Side-chain swaps in a nanobody modelled against a Desulfosarcina carrier domain

The starting design was a nanobody (VHH) that sat against a largely helical face of a carrier domain-containing protein from Desulfosarcina, using all three CDRs and part of its framework. Every structure and effect described here was computed by prediction, and none was measured.

Target sequence, possibly one domain of the protein: MREEEIDRIVLEMLGQVAPEAPLGGIVANLPFRDQFEFDSVDFLSFILKLESQTGLKISEMDYPRLASLAGCRSYLNRA

Starting design: QVQLQESGGGLVQTGGSLRLSCKASGRGASRLGMAWSRQAPGKQREFVASISHSGSKTYYSGSVKGRFTVSRDNAKETVYLQMNDLKPEDSAVYYCAALGGYGRDDDEPFQLYWGRGTQVTVSS

The predicted pose of the binder on its target:
Amino acid sequence: MREEEIDRIVLEMLGQVAPEAPLGGIVANLPFRDQFEFDSVDFLSFILKLESQTGLKISEMDYPRLASLAGCRSYLNRA
Amino acid sequence: QVQLQESGGGLVQTGGSLRLSCKASGRGASRLGMAWSRQAPGKQREFVASISHSGSKTYYSGSVKGRFTVSRDNAKETVYLQMNDLKPEDSAVYYCAALGGYGRDDDEPFQLYWGRGTQVTVSS
């Protein structure tokens, strides 16, 4: 996937589970939970939405990579 | 260790209602937020709804918003999914899920818990 498409999908899913998140100002290399309220149900919901949207099966061993925008780019670029 | 058990599935006609339950047991289970997903044969699993530990935060997929309501009763360690105005497209195995190990800067691995699922079949 292209980085622009990855960013679009990720930000869309974040907006659905964390609607108050400041999506225009996300720092790519910081964890989401360090930038806005993002608890365990938000993260799990985000992952499940990503799987639905992309068709990928995401192992929980990879969940730490998906906790930031940069990590999502890395993971989804190689999917 | 957390264990999740869904119940309440069954056969219902279009327009009908069902209430699913997810009983969470084990140490720390009542402190976890919960998500509902579903999977129909030959289709990918999709997110349905989620609820925070306190019950104050809920989210729904667009396909169920306005028809389904997620709630919880922490005294009974149970999360509910009230499904109204059911459609054949809602037919699926419904699973509840929770994520443990989500903490700041932790060395502990994430632990994903799933229930065994409960079948919902909506006849036309």

Residues are numbered sequentially along each chain, not by an antibody scheme. The binder's CDR3 covered target F43, L44, Y63 and P64 and reached R33, D34 and E60. Its CDR2 met target V17 and S45, with binder K57 forming salt bridges to target D39 and D42. Binder A35 in CDR1 touched target L44, while framework residues F47 and W114 rested on target L48. Each variant was made from, and compared with, the best design so far, called the working design.

The first variant, L99→N, changed a CDR3 leucine that lay against target F43, L44 and Y63. The predicted change in binding was a large decrease. The variant could not be placed on the target with confidence, perhaps because a polar amide suited this hydrophobic patch poorly.

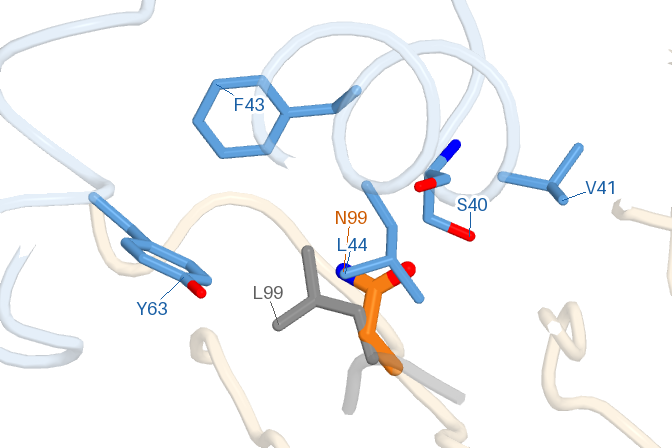
L99→N is shown with the old side chain gray, the new one orange and target S40, V41, F43, L44 and Y63 blue. The close-ups each come from a single predicted structure, whose polar contacts are dashed; the discussion ignores those that don't recur across predictions.

Next door, A98→P replaced an alanine that only grazed target L44. When it was introduced into the working design, predicted binding was greatly weakened. No reliable pose emerged, and proline may have distorted the backbone at the base of CDR3.

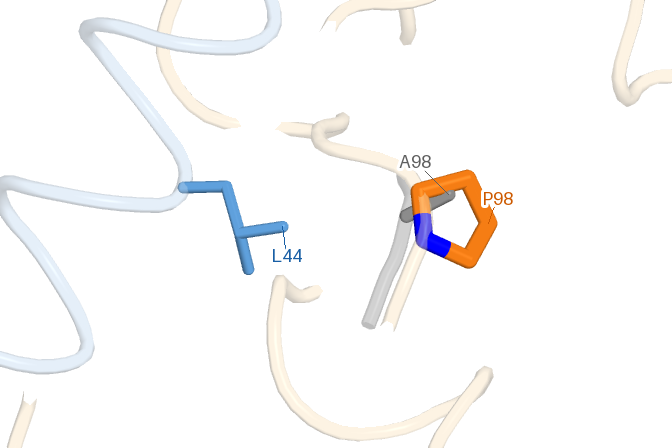
A98→P is shown near target L44, with the variant laid onto the earlier pose.

In CDR2, Y59→M replaced a tyrosine that rested on target V17 and hydrogen-bonded to its backbone. With this swap, predicted affinity rose, and M59 was carried forward. Methionine touched target V17 and S45, while binder L112 gained contact with target Y63 and binder K57 lost its salt bridge to target D39. A flexible side chain may have fitted here more easily than a rigid ring.

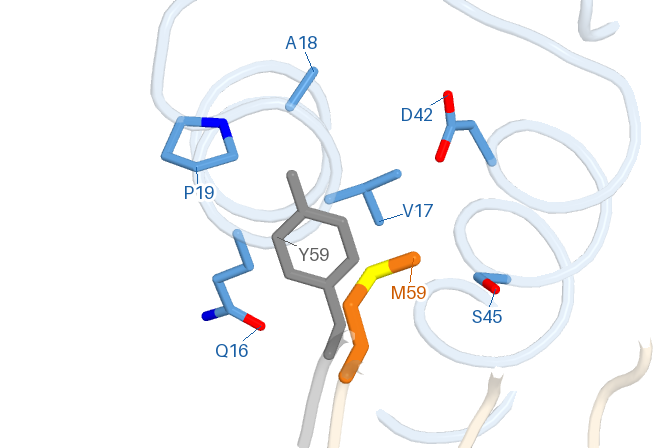
Y59→M is shown among target residues including V17, D42 and S45.

L99→F enlarged the CDR3 leucine, then in contact with target F43 and L44. The computed effect on binding was a large decrease. Phenylalanine kept both contacts and added target S40, but binder Y102 lost touch with target D39. Together with the asparagine result, this suggested that the site required leucine's size and shape as well as its hydrophobicity.

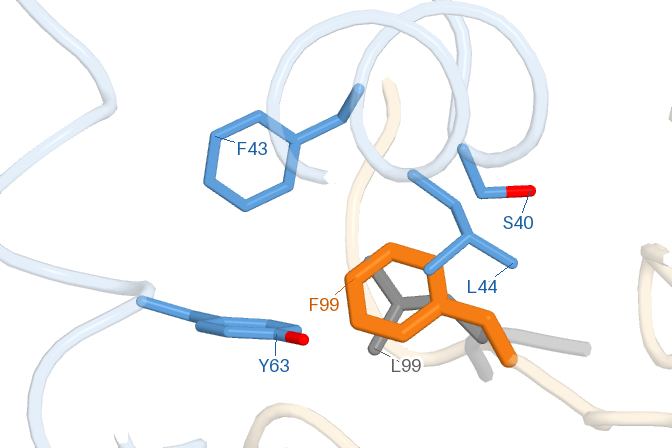
L99→F is shown with target S40, F43, L44 and Y63.

Further along CDR3, F110→V removed a ring that lay on target F43, Y63 and P64. Predicted binding was left essentially unchanged, and F110 stayed. Valine still reached target Y63 and P64, so this position's contact with F43 appeared dispensable.

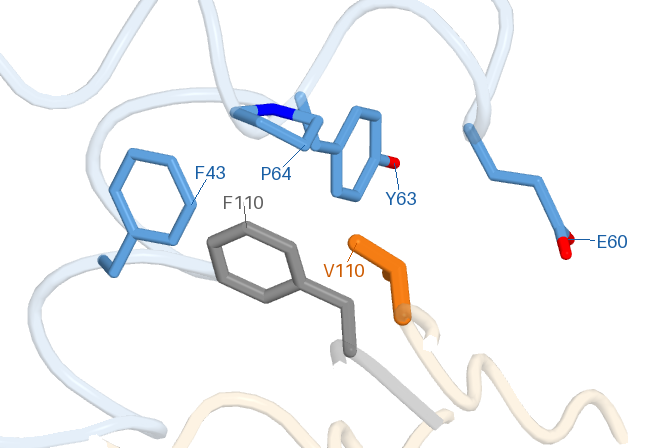
F110→V is shown with target F43, E60, Y63 and P64.

D106→V altered a CDR3 aspartate with no consistent target contact. Modelled affinity fell steeply. Valine made no lasting contact either, but the pose shifted: binder A35 left target L44 and binder F47 left target S45 and K49, although binder K57 regained target D39. The aspartate may have helped to hold the loop in shape.

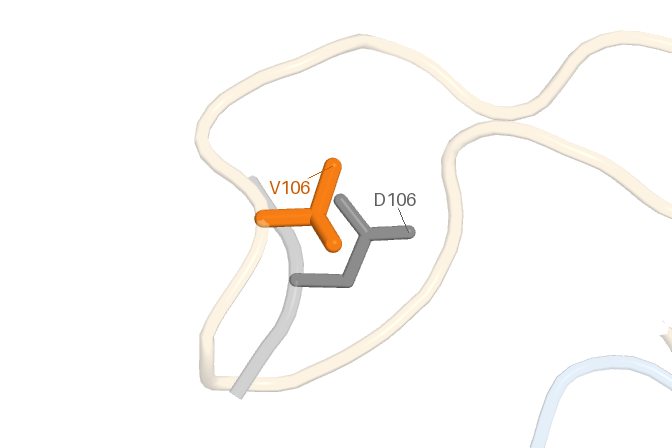
D106→V is shown with no target residue close enough to draw.

L112→K put a positive charge where a CDR3 leucine leaned on target E60 and Y63. The predicted result was a large loss of binding, and no dependable pose was found. Despite the nearby acid, the position probably served as a nonpolar contact.

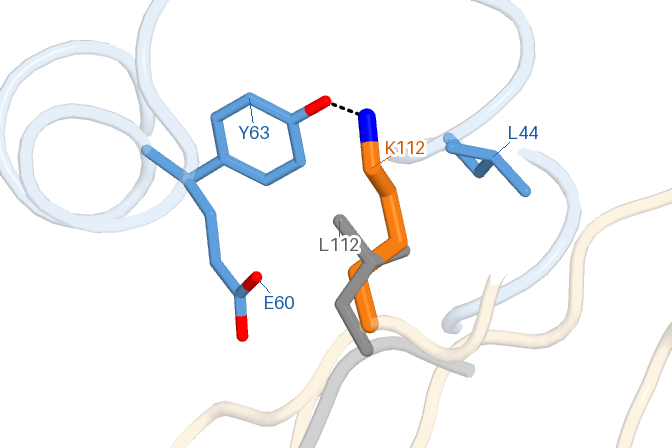
L112→K is shown with target L44, E60 and Y63.

Y102→R exchanged a CDR3 tyrosine that touched target R33, D39, S40 and F43. Once it was introduced, predicted binding improved, and R102 joined the working design. Its only contact was a hydrogen bond from its backbone to target R33, while the backbone of binder L112 gained one to target E60. The contacts did not readily explain the gain, though a positive charge may have suited this generally acidic target.

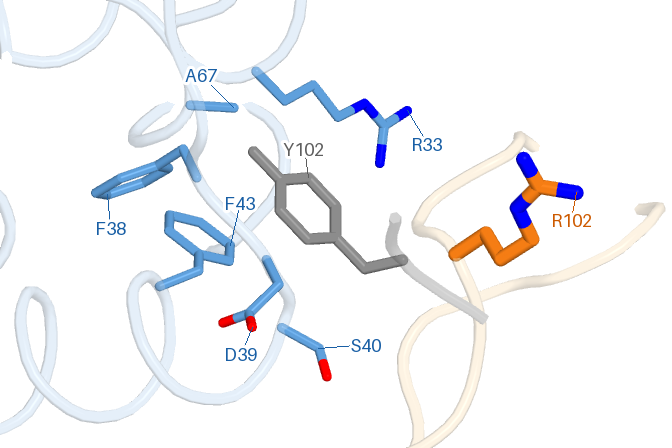
Y102→R is shown among target residues including R33, D39, S40 and F43.

M59→Y restored the original CDR2 residue, replacing a methionine that now touched target V17, D42 and S45. Predicted affinity fell, so M59 remained. Tyrosine lay on target V17 and hydrogen-bonded to its backbone and to target D42. Binder K57 recovered its bridge to target D39, but binder L112 lost its bond to target E60. Methionine had now been preferred in two backgrounds, suggesting that fit mattered more here than extra polar bonds.

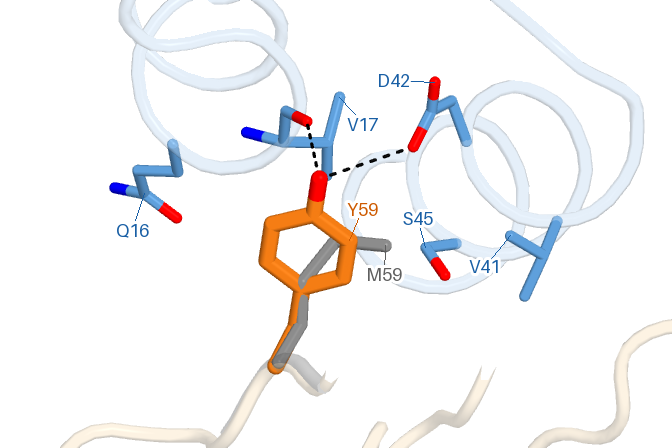
M59→Y is shown with target Q16, V17, V41, D42 and S45.

In CDR1, G33→P replaced a glycine that scarcely reached target V41. The predicted change in binding was an increase, and P33 was kept. Its ring nestled against target S40, V41 and L44. Binder S52 and K57 also closed onto target V41, and K57 again bridged to target D39, although binder R102 lost its bond to target R33. Proline probably filled a small hydrophobic gap and may have stiffened the loop.

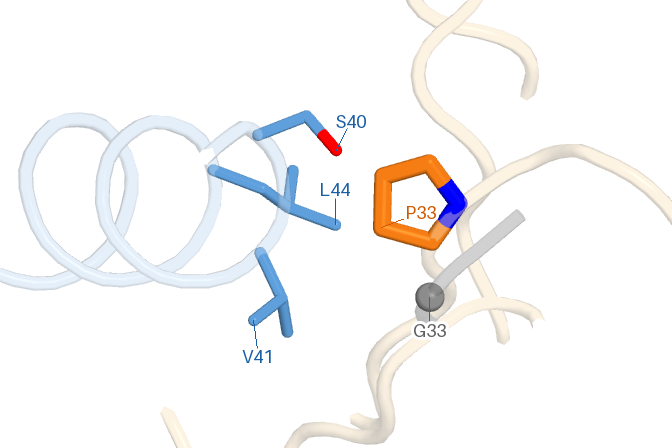
G33→P is shown with target S40, V41 and L44.

R104→I removed a CDR3 arginine that lay against target R33, another positive residue. When the swap was made, modelled binding hardly changed, and it was not adopted. Isoleucine found no stable contact, so any relief from repulsion may have been offset by lost packing.

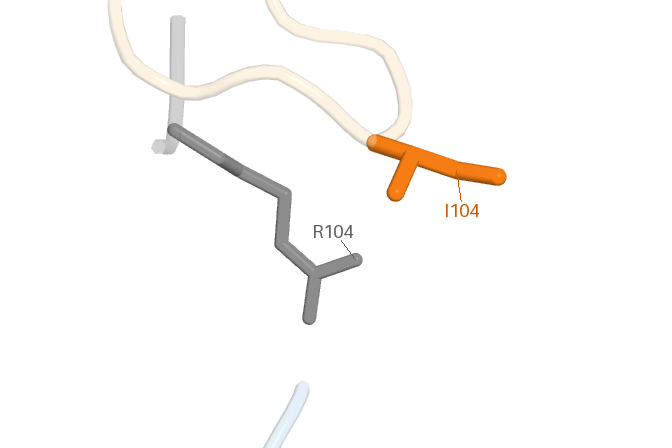
R104→I is shown with the old binder laid onto the new pose and no target residue within drawing range.

L112→E placed an acid at the CDR3 leucine that touched target E60 and Y63 and bonded to E60 through its backbone. Predicted affinity dropped sharply. The binder took a different pose, with E112 hydrogen-bonded to the backbone of target G25. Repulsion from target E60 may have contributed, but since lysine also fared badly, loss of nonpolar packing was the likelier common cause.

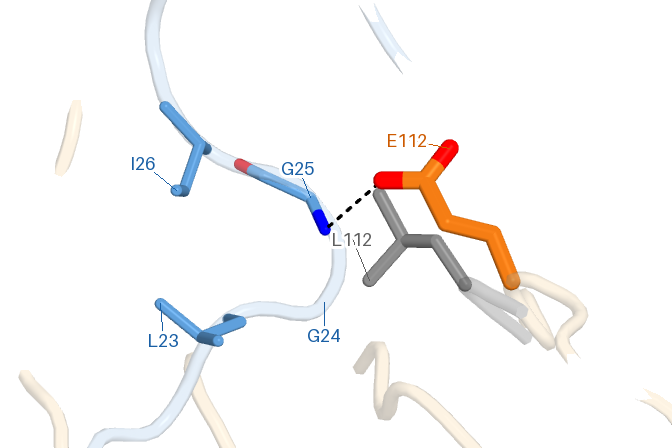
L112→E is shown with target L23, G24, G25 and I26, the old binder laid onto the new pose.

S52→G removed the side chain of a CDR2 serine resting on target V41. The computed change in binding was negligible, and the serine was retained. Glycine merely brushed V41, while binder K57 added packing against target D39. The serine's contact seemed to contribute little.

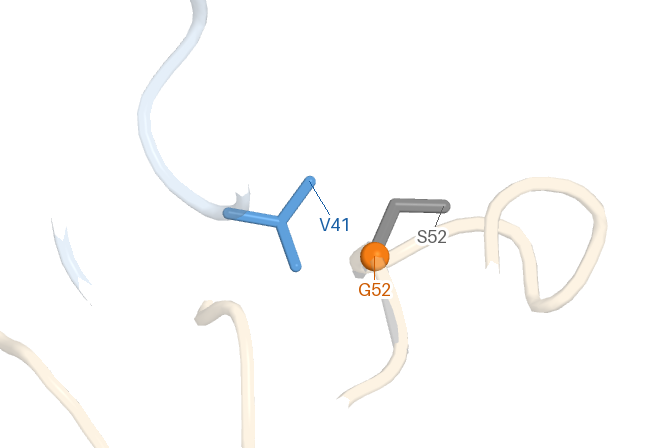
S52→G is shown with target V41.

R104→Q substituted a neutral amide for the CDR3 arginine beside target R33. Its introduction left predicted binding much the same, and R104 stayed. Glutamine kept the contact without the charge, which implied, alongside the isoleucine result, that neither packing nor repulsion counted for much here.

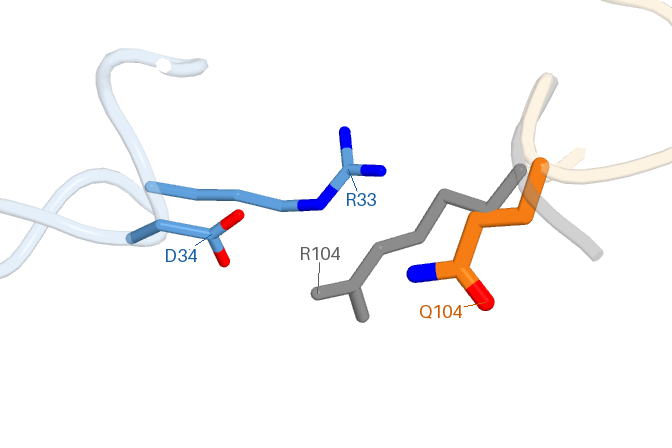
R104→Q is shown with target R33 and D34.

Q111→R changed a CDR3 glutamine in marginal contact with target E60. Expected affinity stayed where it was, and the swap was not carried forward. Arginine formed a salt bridge with E60, but its benefit may have been cancelled by the cost of drawing both charges away from water.

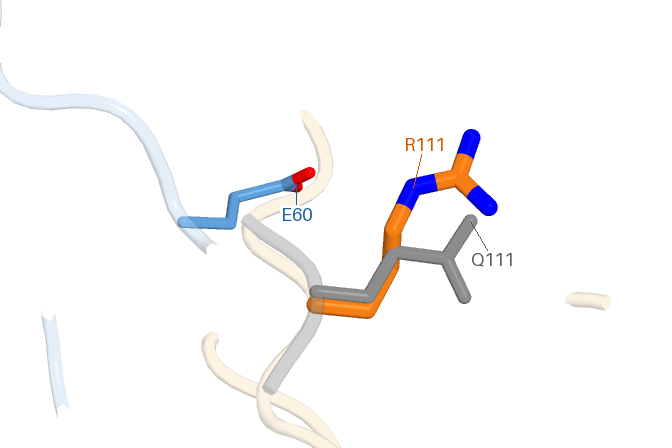
Q111→R is shown with target E60.

In CDR2, I51→P replaced an isoleucine that only skimmed target V41. The predicted effect was a large decrease in binding. Proline touched V41 just as lightly, but binder S52 and K57 both lost contact with it, and K57 lost its bridge to target D39. Proline probably disturbed the strand that positioned these neighbours.

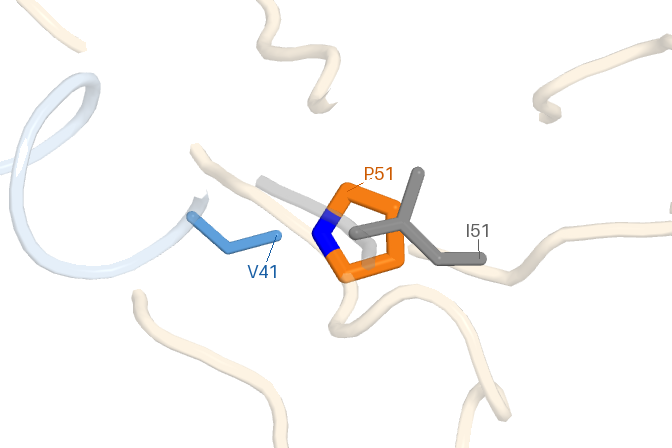
I51→P is shown with target V41.

G28→T added a side chain at a CDR1 position with no persistent target contact. With it in place, predicted binding was essentially unchanged, and G28 remained. Threonine did not engage the target either, as would be expected outside the interface.

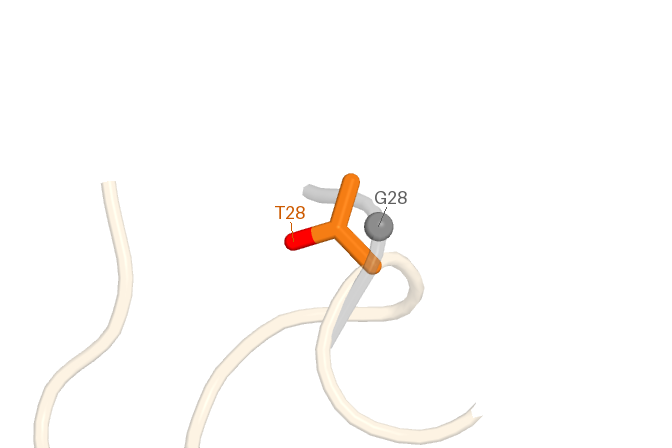
G28→T is shown with no target residue near enough to draw.

The best design overall carried G33→P, Y59→M and Y102→R. It was predicted to bind far better than the starting design, and its interface was modelled with confidence.

Final design: QVQLQESGGGLVQTGGSLRLSCKASGRGASRLPMAWSRQAPGKQREFVASISHSGSKTMYSGSVKGRFTVSRDNAKETVYLQMNDLKPEDSAVYYCAALGGRGRDDDEPFQLYWGRGTQVTVSS

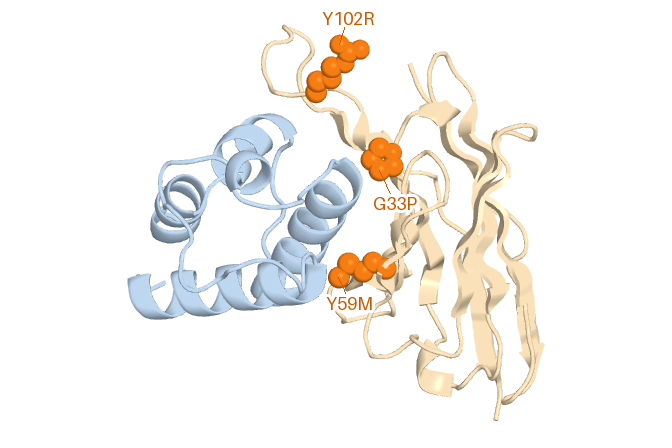
The final complex is shown with the target pale blue, the binder pale orange and the side chains that differ from the start as orange spheres.

Against this target, the predictions favored closely fitted nonpolar side chains over the surface formed by target V41, F43, L44 and Y63. Binder positions 99 and 112 did best with leucine, position 33 gained from proline, and position 110 accepted phenylalanine or valine. Methionine was preferred to tyrosine at binder position 59, beside target V17, and arginine to tyrosine at 102, although that arginine ended with no steady contact. Binder F47 and W114 on target L48, and binder K57 paired with target D39 and D42, also formed part of the final interface but were never varied.

The predictions weighed against asparagine or phenylalanine at binder position 99, either charge at 112, proline at 51 or 98, and valine in place of D106, even though those last three positions hardly met the target. Removing the like charge at 104 or adding a salt bridge at 111 made little difference. Overall, they favored keeping the two leucines and the residues likely to shape the loops, while filling the small gap beside target V41 and L44.